Q: The target is protein-N(pi)-phosphohistidine--D-fructose phosphotransferase from Vibrio, perhaps one domain of it: MNIVAVTSCISGVAYTYMAAELLEQHCQQRNINVVIETQGAFGSGFTLHDEDIRNADVAVLIADGDIKGFQRFDNCRQIKTDITHFLRNQLPLLKALDEIKGMPANTVKTV
The starting binder, a 65-residue minibinder: MSKKKEKALKKLAKEKAKKLQEAQEEFQEAEEEDDDFSEEEADEMFDELLESFDEAFAEVYAKNQ

Here is the predicted structure of the unmutated complex.
Amino acid sequence: MNIVAVTSCISGVAYTYMAAELLEQHCQQRNINVVIETQGAFGSGFTLHDEDIRNADVAVLIADGDIKGFQRFDNCRQIKTDITHFLRNQLPLLKALDEIKGMPANTVKTV
Amino acid sequence: MSKKKEKALKKLAKEKAKKLQEAQEEFQEAEEEDDDFSEEEADEMFDELLESFDEAFAEVYAKNQ
């Protein structure tokens, strides 16, 4: 399974980088490939390449507001969640990842 | 953002993620042993911890001009 993700937070850099780290750690434990773009008050460090998005089975969107370039994921299965909720408890998002691969390609889940 | 600054922020994120996970484990253990330890209290403690992390991230960002 290949995943692309965006972590986005308007309040600062800490939340986006910590959410990215936690998601990466959980994906590593499950042997899931993930490429993560962080968006924050200080700007973006890395922007997802078109190839990463084309190869992705799921787009994971972890944010407290709008995500720049969200239309890039229109053809992906999507899981959306609040960034503060995710930082406190990663399990709802991980459960959604287990469930969504068997669903239609345009499925959007919010946890 | 420079590569040096981004590397410093990622290193800090790894360190703080470990502390967050340790805190979550401690809250789980306390909840099992102390019925007075509520989910609301855990949420408040998590909020305070996250606020302290944001200050640390802001300092790393500022110092790596």
């Amino acid at each position: 399974m290949n995943i692309v993700a965006v972590t986005s937070c308007i309040s600062g850099v800490a939340y986006t980088y910590m959410a990215a780290e936690l998601l990466e750690q959980h994906c590593q434990q499950r042997n899931i490939n993930v490429v993560i773009e962080t968006q924050g008050a200080f700007g973006s460090g890395f922007t997802l390449h078109d190839e990463d998005i084309r190869n992705a089975d799921v787009a994971v969107l972890i944010a407290d507001g709008d995500i720049k370039g969200f239309q890039r994921f229109d053809n992906c299965r999507q899981i959306k969640t609040d960034i503060t909720h995710f930082l406190r408890n990663q399990l709802p998002l991980l459960k959604a990842l287990d469930e969504i691969k068997g669903m239609p390609a345009n499925t959007v889940k919010t946890v | 953002m420079s590569k040096k600054k981004e590397k410093a922020l990622k290193k800090l994120a790894k360190e703080k993620a470990k502390k967050l996970q340790e805190a979550q484990e401690e809250f789980q253990e306390a909840e099992e042993e102390d019925d007075d330890f509520s989910e609301e209290e855990a949420d408040e403690m998590f909020d305070e911890l996250l606020e302290s992390f944001d200050e640390a991230f802001a300092e790393v960002y500022a110092k790596n001009q």
Where do the two meet?

A: On the target, mostly at two helical stretches, V13 to Q25 and T84 to Q90, with loop residues such as G12 and F42 at the edge. The surface is largely nonpolar (V13, Y17, M18, L22, L87), with an acid, E21, on one side and a base, R88, on another. The binder lays two helices across it. In helix 1, L9, K10 and A13 touch target Y17, K14 pairs with target E21, and L20 meets target M18 and L87. In helix 2, L50, F53 and F57 cover target M18 and its neighbors, D47 pairs with target R88, and Y61 rests on target F42. Structures and outcomes here are both computed; no binding has been measured.

Q: Start with D54E. What does it do?

A: D54, in helix 2, hydrogen-bonds through its side chain to the backbone of target A14. The edit leaves the candidate about as likely to bind as the template, by the model, so the template stays. E54 keeps that hydrogen bond and also touches target G12. Both side chains are acids, which probably explains why the longer one changes so little.

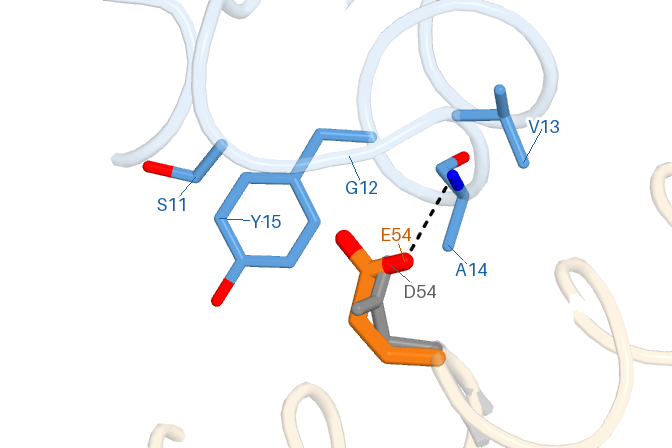
D54E, with the old side chain in gray, the new one in orange and target residues S11, G12, V13, A14 and Y15 in blue. The close-ups each come from a single predicted structure, whose polar contacts are dashed; a bond that most other predictions lack is treated as absent in the text.

Q: And L9F, in helix 1?

A: L9 sits against target Y17. By the model, F9 makes binding neither more nor less likely, and the template is unchanged. F9 still meets target Y17 and adds V13, but binder D47 loses its salt bridge with target R88. The gain and the loss may offset each other.

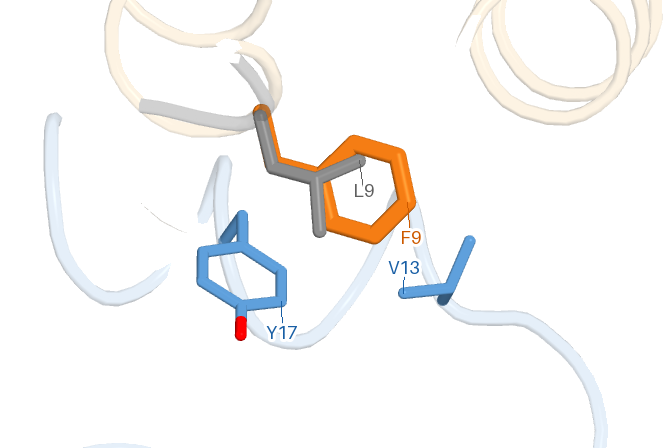
L9F beside target residues V13 and Y17.

Q: What about E6P, near the start of helix 1?

A: E6 has only slight contact with target Y17 and G45. The candidate comes out level with the template, which is kept. P6 has no lasting contact with the target. Nearby, K14 loses its salt bridge with target E21 while D54 picks up contacts at target G12 and V13. Since E6 contributed little, its loss probably costs little.

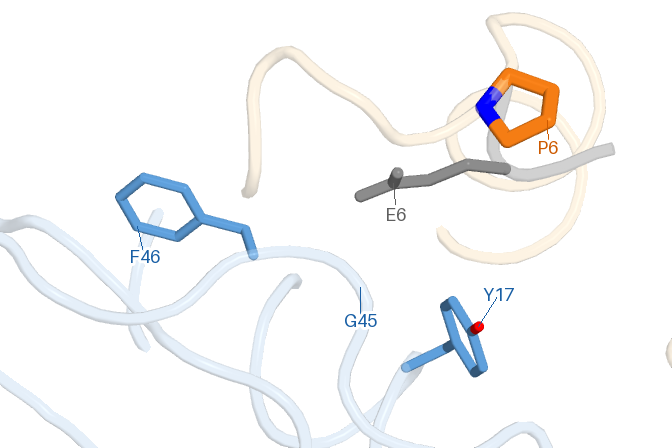
E6P, with target residues Y17, G45 and F46.

Q: Now a pair in helix 2, D43L/L50M.

A: D43 only grazes target R88; L50 lies on target Y15, M18 and L87. With both edits the candidate is more likely to bind, by the model, and becomes the template. L43 now packs against target R88, and M50 covers target A14, Y15 and M18. Binder E39 takes over the salt bridge to target R88 as D47 lets go. Leucine may use the nonpolar part of the R88 side chain, but the two edits came together, so neither can claim the credit.

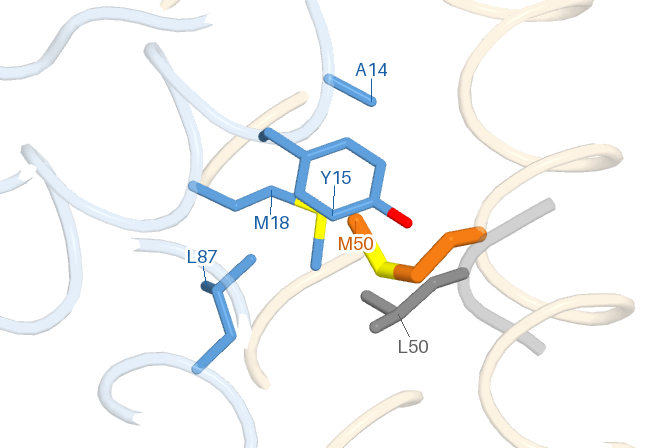
L50M, from the D43L/L50M pair, with target residues A14, Y15, M18 and L87.

Q: Next, K14R/Y61M.

A: K14 packs on target E21 and forms a salt bridge with it; Y61 packs on target F42. This candidate is less likely to bind than the template, by the model, and is dropped. Yet R14 keeps the salt bridge and its backbone adds a hydrogen bond to target Q25, while M61 stays on target F42. The losses lie elsewhere: binder E39 and L43 both release target R88, and L9 leaves target Y17. That weaker hold on R88 may matter, though the pair doesn't show which edit is responsible.

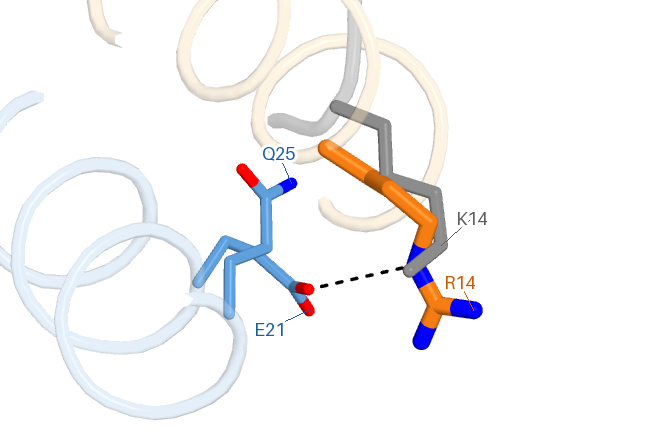
K14R, from the K14R/Y61M pair, with target residues E21 and Q25.

Q: And K14L/F57L?

A: K14 again holds target E21, while F57 touches target V13, A14, Y17 and M18. Here the model sees binding as far less likely, and the template stands. It finds no pose it can trust, so there are no new contacts to read. Leucine at 14 cannot pair with an acid, and leucine at 57 gives up an aromatic ring; either could hurt, and the trial does not separate them.

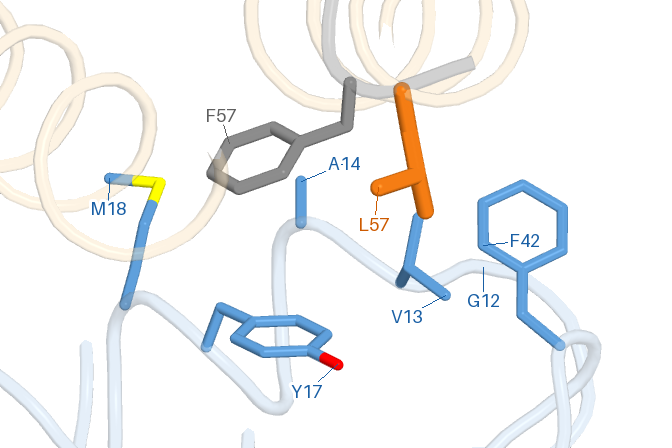
F57L, from the K14L/F57L pair, laid onto the earlier design's pose near target residues G12, V13, A14, Y17, M18 and F42.

Q: What of K16Y, in helix 1?

A: K16 packs on target M18. Swapping in tyrosine leaves the predicted chance of binding about where it was, so the edit is not carried forward. Y16 still packs on target M18. Binder E6 and K10 gain contact with target Y17, while the salt bridges to target E21 and R88 disappear. These changes may roughly cancel.

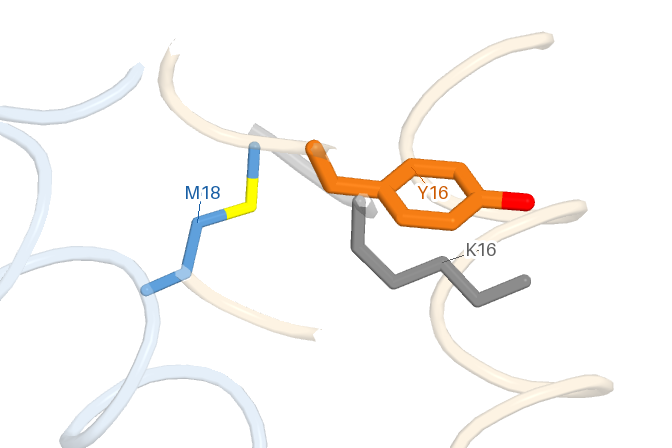
K16Y beside target residue M18.

Q: Then E39K/F53Y, both in helix 2.

A: E39 forms a salt bridge with target R88, and F53 packs on target M18. By the model, the double edit is less likely to bind, and the template remains. K39 has no lasting target contact, whereas Y53 keeps M18 and adds packing and a backbone hydrogen bond at target A14. A positive K39 would be expected to repel positive R88, which makes it the likelier culprit, but the pair leaves this unproven.

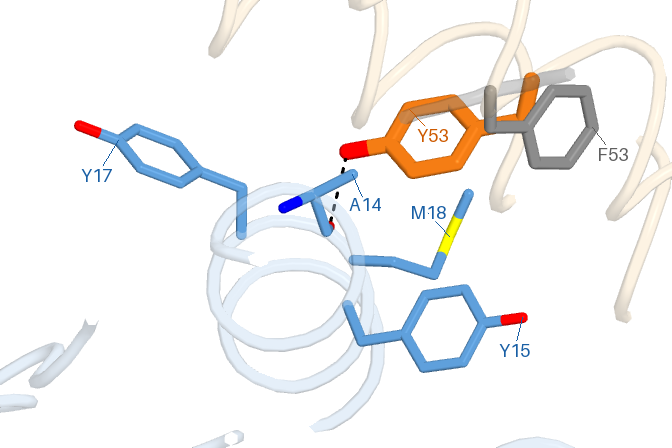
F53Y, from the E39K/F53Y pair, with target residues A14, Y15, Y17 and M18.

Q: A small one: A17V, in helix 1.

A: A17 touches target L22. The candidate is more likely to bind, by the model, and V17 joins the template. V17 keeps target L22 and reaches M18 and E21 too. Its larger nonpolar side chain probably fills space that alanine left open.

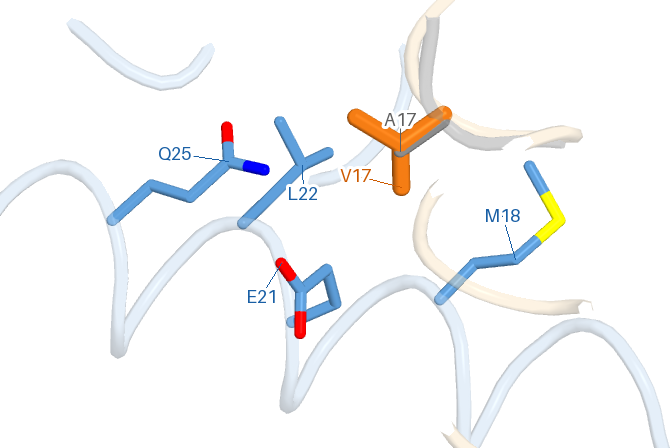
A17V, with target residues M18, E21, L22 and Q25.

Q: Q24L, further along helix 1?

A: Q24 packs on target R88 and hydrogen-bonds to the backbone of target L87 and R88. Replacing it makes binding more likely, by the model, so L24 enters the template. The hydrogen bonds go, and only the packing on target R88 remains. Leucine gives up water more cheaply than glutamine does, which may outweigh the lost bonds.

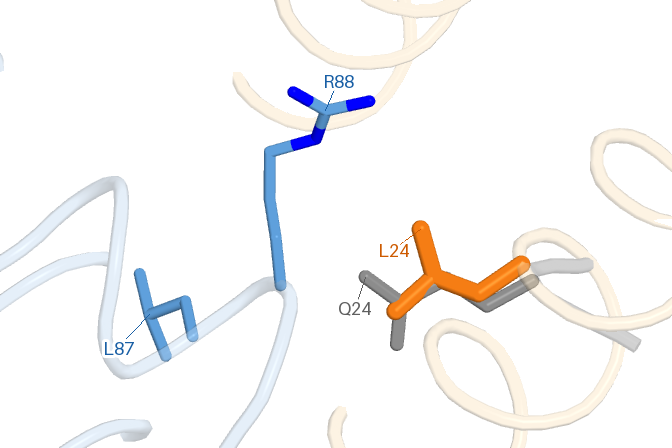
Q24L, with target residues L87 and R88.

Q: Try K16Y again on this newer template.

A: K16 still packs on target M18. This time the candidate is far less likely to bind, by the model, and the template is kept. Y16 makes the same contact. Around it, binder K10 loses salt bridges with target E21 and E24 but gains packing on target Y17. These contacts do not clearly explain so large a drop.

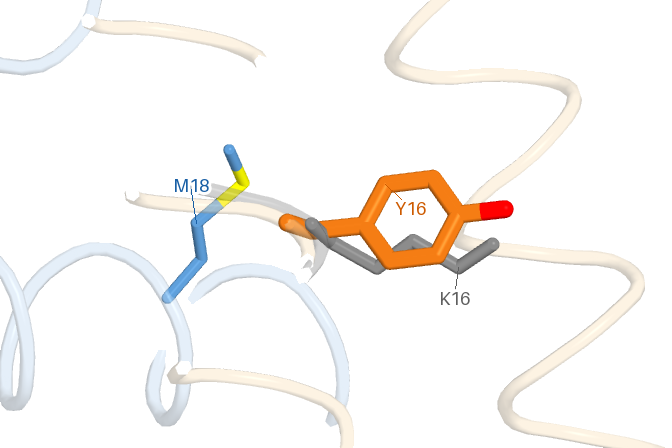
K16Y on the newer template, with target residue M18.

Q: Now four at once: V17I/L20W/D47L/Y61S.

A: V17 touches target M18, E21 and L22; L20 touches M18 and L87; D47 only brushes Y15; Y61 packs on F42. The model rates the candidate far less likely to bind, so none of the four is kept. I17, W20 and S61 hold the same target residues as before, while L47 has no steady contact. However, binder K14 loses its salt bridge with target E21, and E39 and L43 lose target R88. The bulk of W20 may force a shift, but the other edits could equally be to blame.

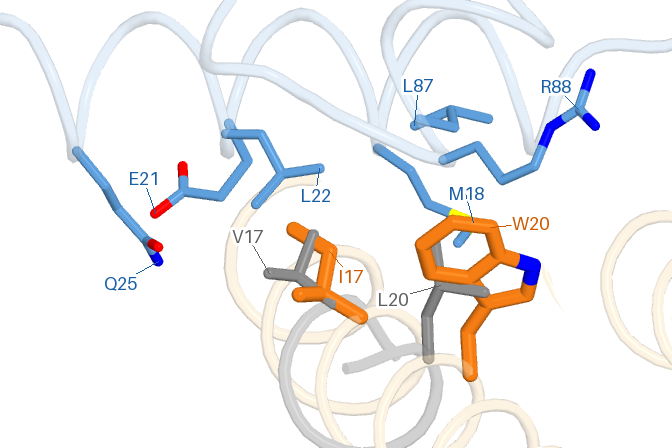
V17I and L20W, from the four-edit candidate, with target residues M18, E21, L22, Q25, L87 and R88.

Q: Another four: E6D/L9F/E31L/F53Y.

A: In this template E6 and E31 have no steady target contact, L9 packs on target Y17, and F53 on target M18. The combination is more likely to bind, by the model, and all four edits are carried forward. D6 now packs on and hydrogen-bonds to target Y17, F9 spans target V13, Y17 and F42, and Y53 stays on M18. L31 still touches nothing. The wider aromatic face of F9 may help, although L9F alone made no difference earlier, so the credit stays shared.

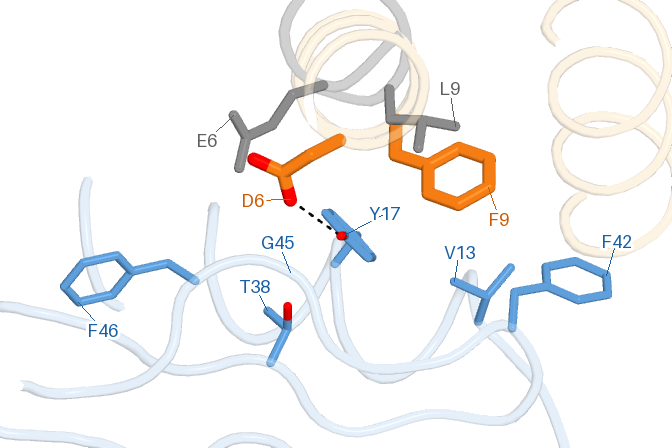
L9F and E6D, from the four-edit candidate, with target residues V13, Y17, T38, F42, G45 and F46.

Q: And K10E/V17L/L24M/L43K?

A: K10 packs on target Y17, V17 on target M18, E21 and L22, and both L24 and L43 on target R88. With these edits binding becomes far less likely, by the model, and the template holds. No trustworthy pose emerges, so the new contacts are unknown. E10 would bring a negative charge near acidic target E21, and K43 a positive one near R88. Repulsion is a plausible cause, but not an isolated one.

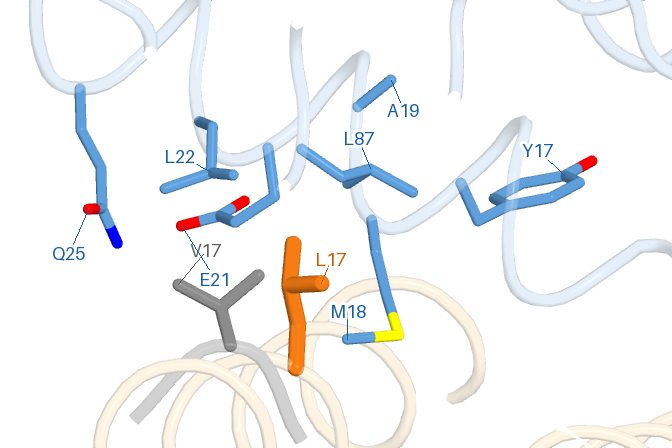
V17L, from the four-edit candidate, laid onto the earlier design's pose near target residues Y17, M18, A19, E21, L22, Q25 and L87.

Q: What about S2G/L24Y/Y53F/Y61H?

A: S2 touches nothing on the target; L24 packs on target R88, Y53 on M18 and Y61 on F42. The candidate is far less likely to bind than the template, by the model, and is set aside. Y24, F53 and H61 all keep their predecessors' contacts, and G2 has none. The only listed loss is binder D6's packing on target Y17, which hardly accounts for the size of the fall.

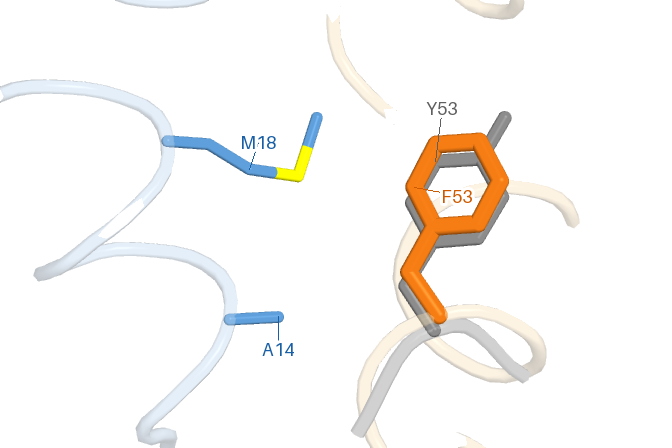
Y53F, from the four-edit candidate, with target residues A14 and M18.

Q: K16Y once more, on the current template?

A: K16 packs on target M18, as before. The predicted likelihood of binding barely moves, and K16 stays. Y16 also packs on target M18, while binder F57 loses target Y17. Tyrosine can replace this contact but does not extend it, which may be why nothing is gained.

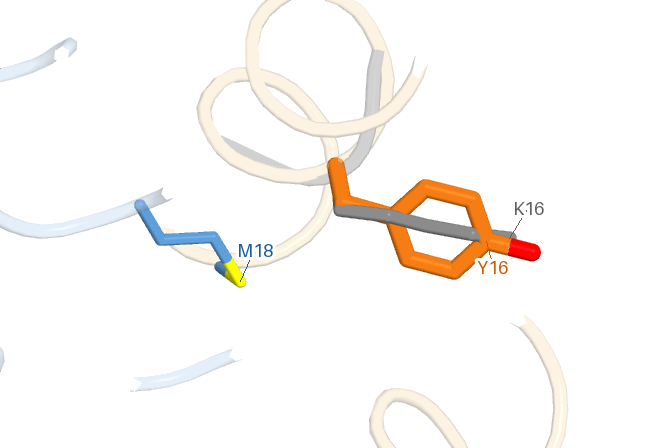
K16Y on the current template, with target residue M18.

Q: Next, K14Q/L24A/M50F/D54E.

A: K14 pairs with target E21; L24 packs on target R88; M50 covers target A14, Y15, M18 and L87; D54 touches G12 and bonds to the backbone of V13 and A14. By the model, this candidate is far less likely to bind, and the template stays. Q14 still packs on target E21 but, being uncharged, has no salt bridge. A24 touches nothing, F50 shifts toward target R88, and E54 keeps only the A14 hydrogen bond. The lost charge and lost bulk may both contribute; the trial cannot apportion blame.

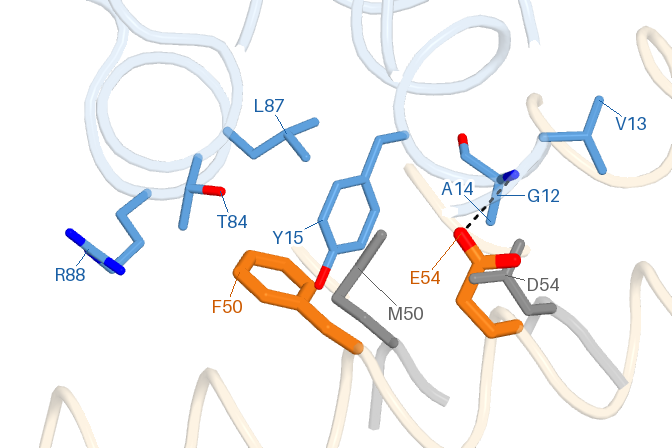
D54E and M50F, from the four-edit candidate, with target residues G12, V13, A14, Y15, T84, L87 and R88.

Q: And A30L, near the end of helix 1?

A: A30 has no steady target contact. The edit makes no real difference to predicted binding, so A30 remains. L30 does not reach the target either, which probably explains the result.

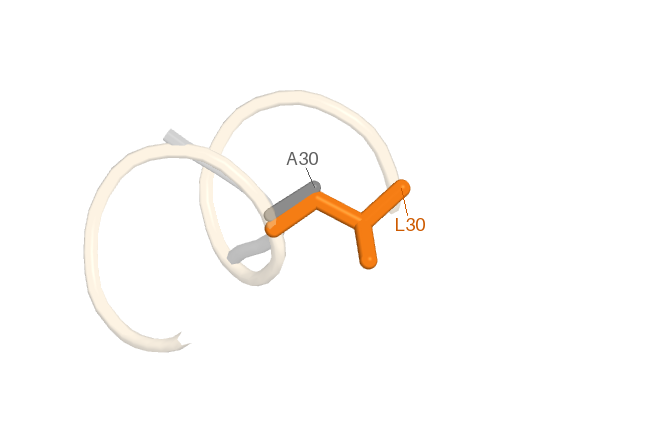
A30L, with no target residue close enough to be drawn.

Q: Which design is best overall?

A: The template that carries D43L/L50M, A17V, Q24L and E6D/L9F/E31L/F53Y. It is far more likely to bind than the starting design, by the model: MSKKKDKAFKKLAKEKVKKLQEALEEFQEALEEDDDFSEEEALEMFDELMESYDEAFAEVYAKNQ

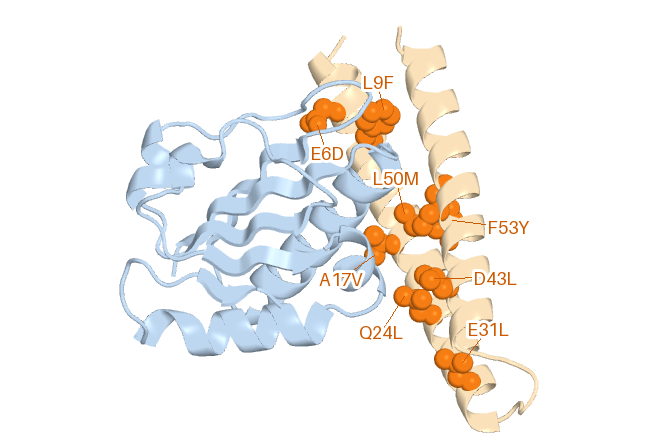
The whole final complex, with the target in pale blue, the binder in pale orange and the side chains that differ from the start as orange spheres.

Q: So what does this target want from a binder?

A: The predictions favor a nonpolar core with well-placed charges at its edges. Against target M18 and L22, position 17 does better with valine than alanine; isoleucine and leucine appear only in failed groups, so they are not ruled out individually. Position 24 favors leucine over glutamine beside target R88. L43 and M50 arrive together in a better candidate, so their separate worth is unknown.

Around target V13, Y17 and F42, aromatic side chains suit positions 9, 57 and 61, though leucine at 9 ranks level with phenylalanine when tested alone. Position 53 takes either phenylalanine or tyrosine against target M18.

For charge, the safer choices are a lysine at 14 facing target E21 and an acid at 39 near target R88. An acid at 54 suits the backbone around target A14, with aspartate and glutamate level when swapped alone. Avoid placing like charges together, as E10 or K39 might, though both were tested only alongside other edits. At 16, keep lysine: tyrosine never helps and once coincides with a large drop. Finally, a change that never reaches the target, such as A30L, offers little to gain.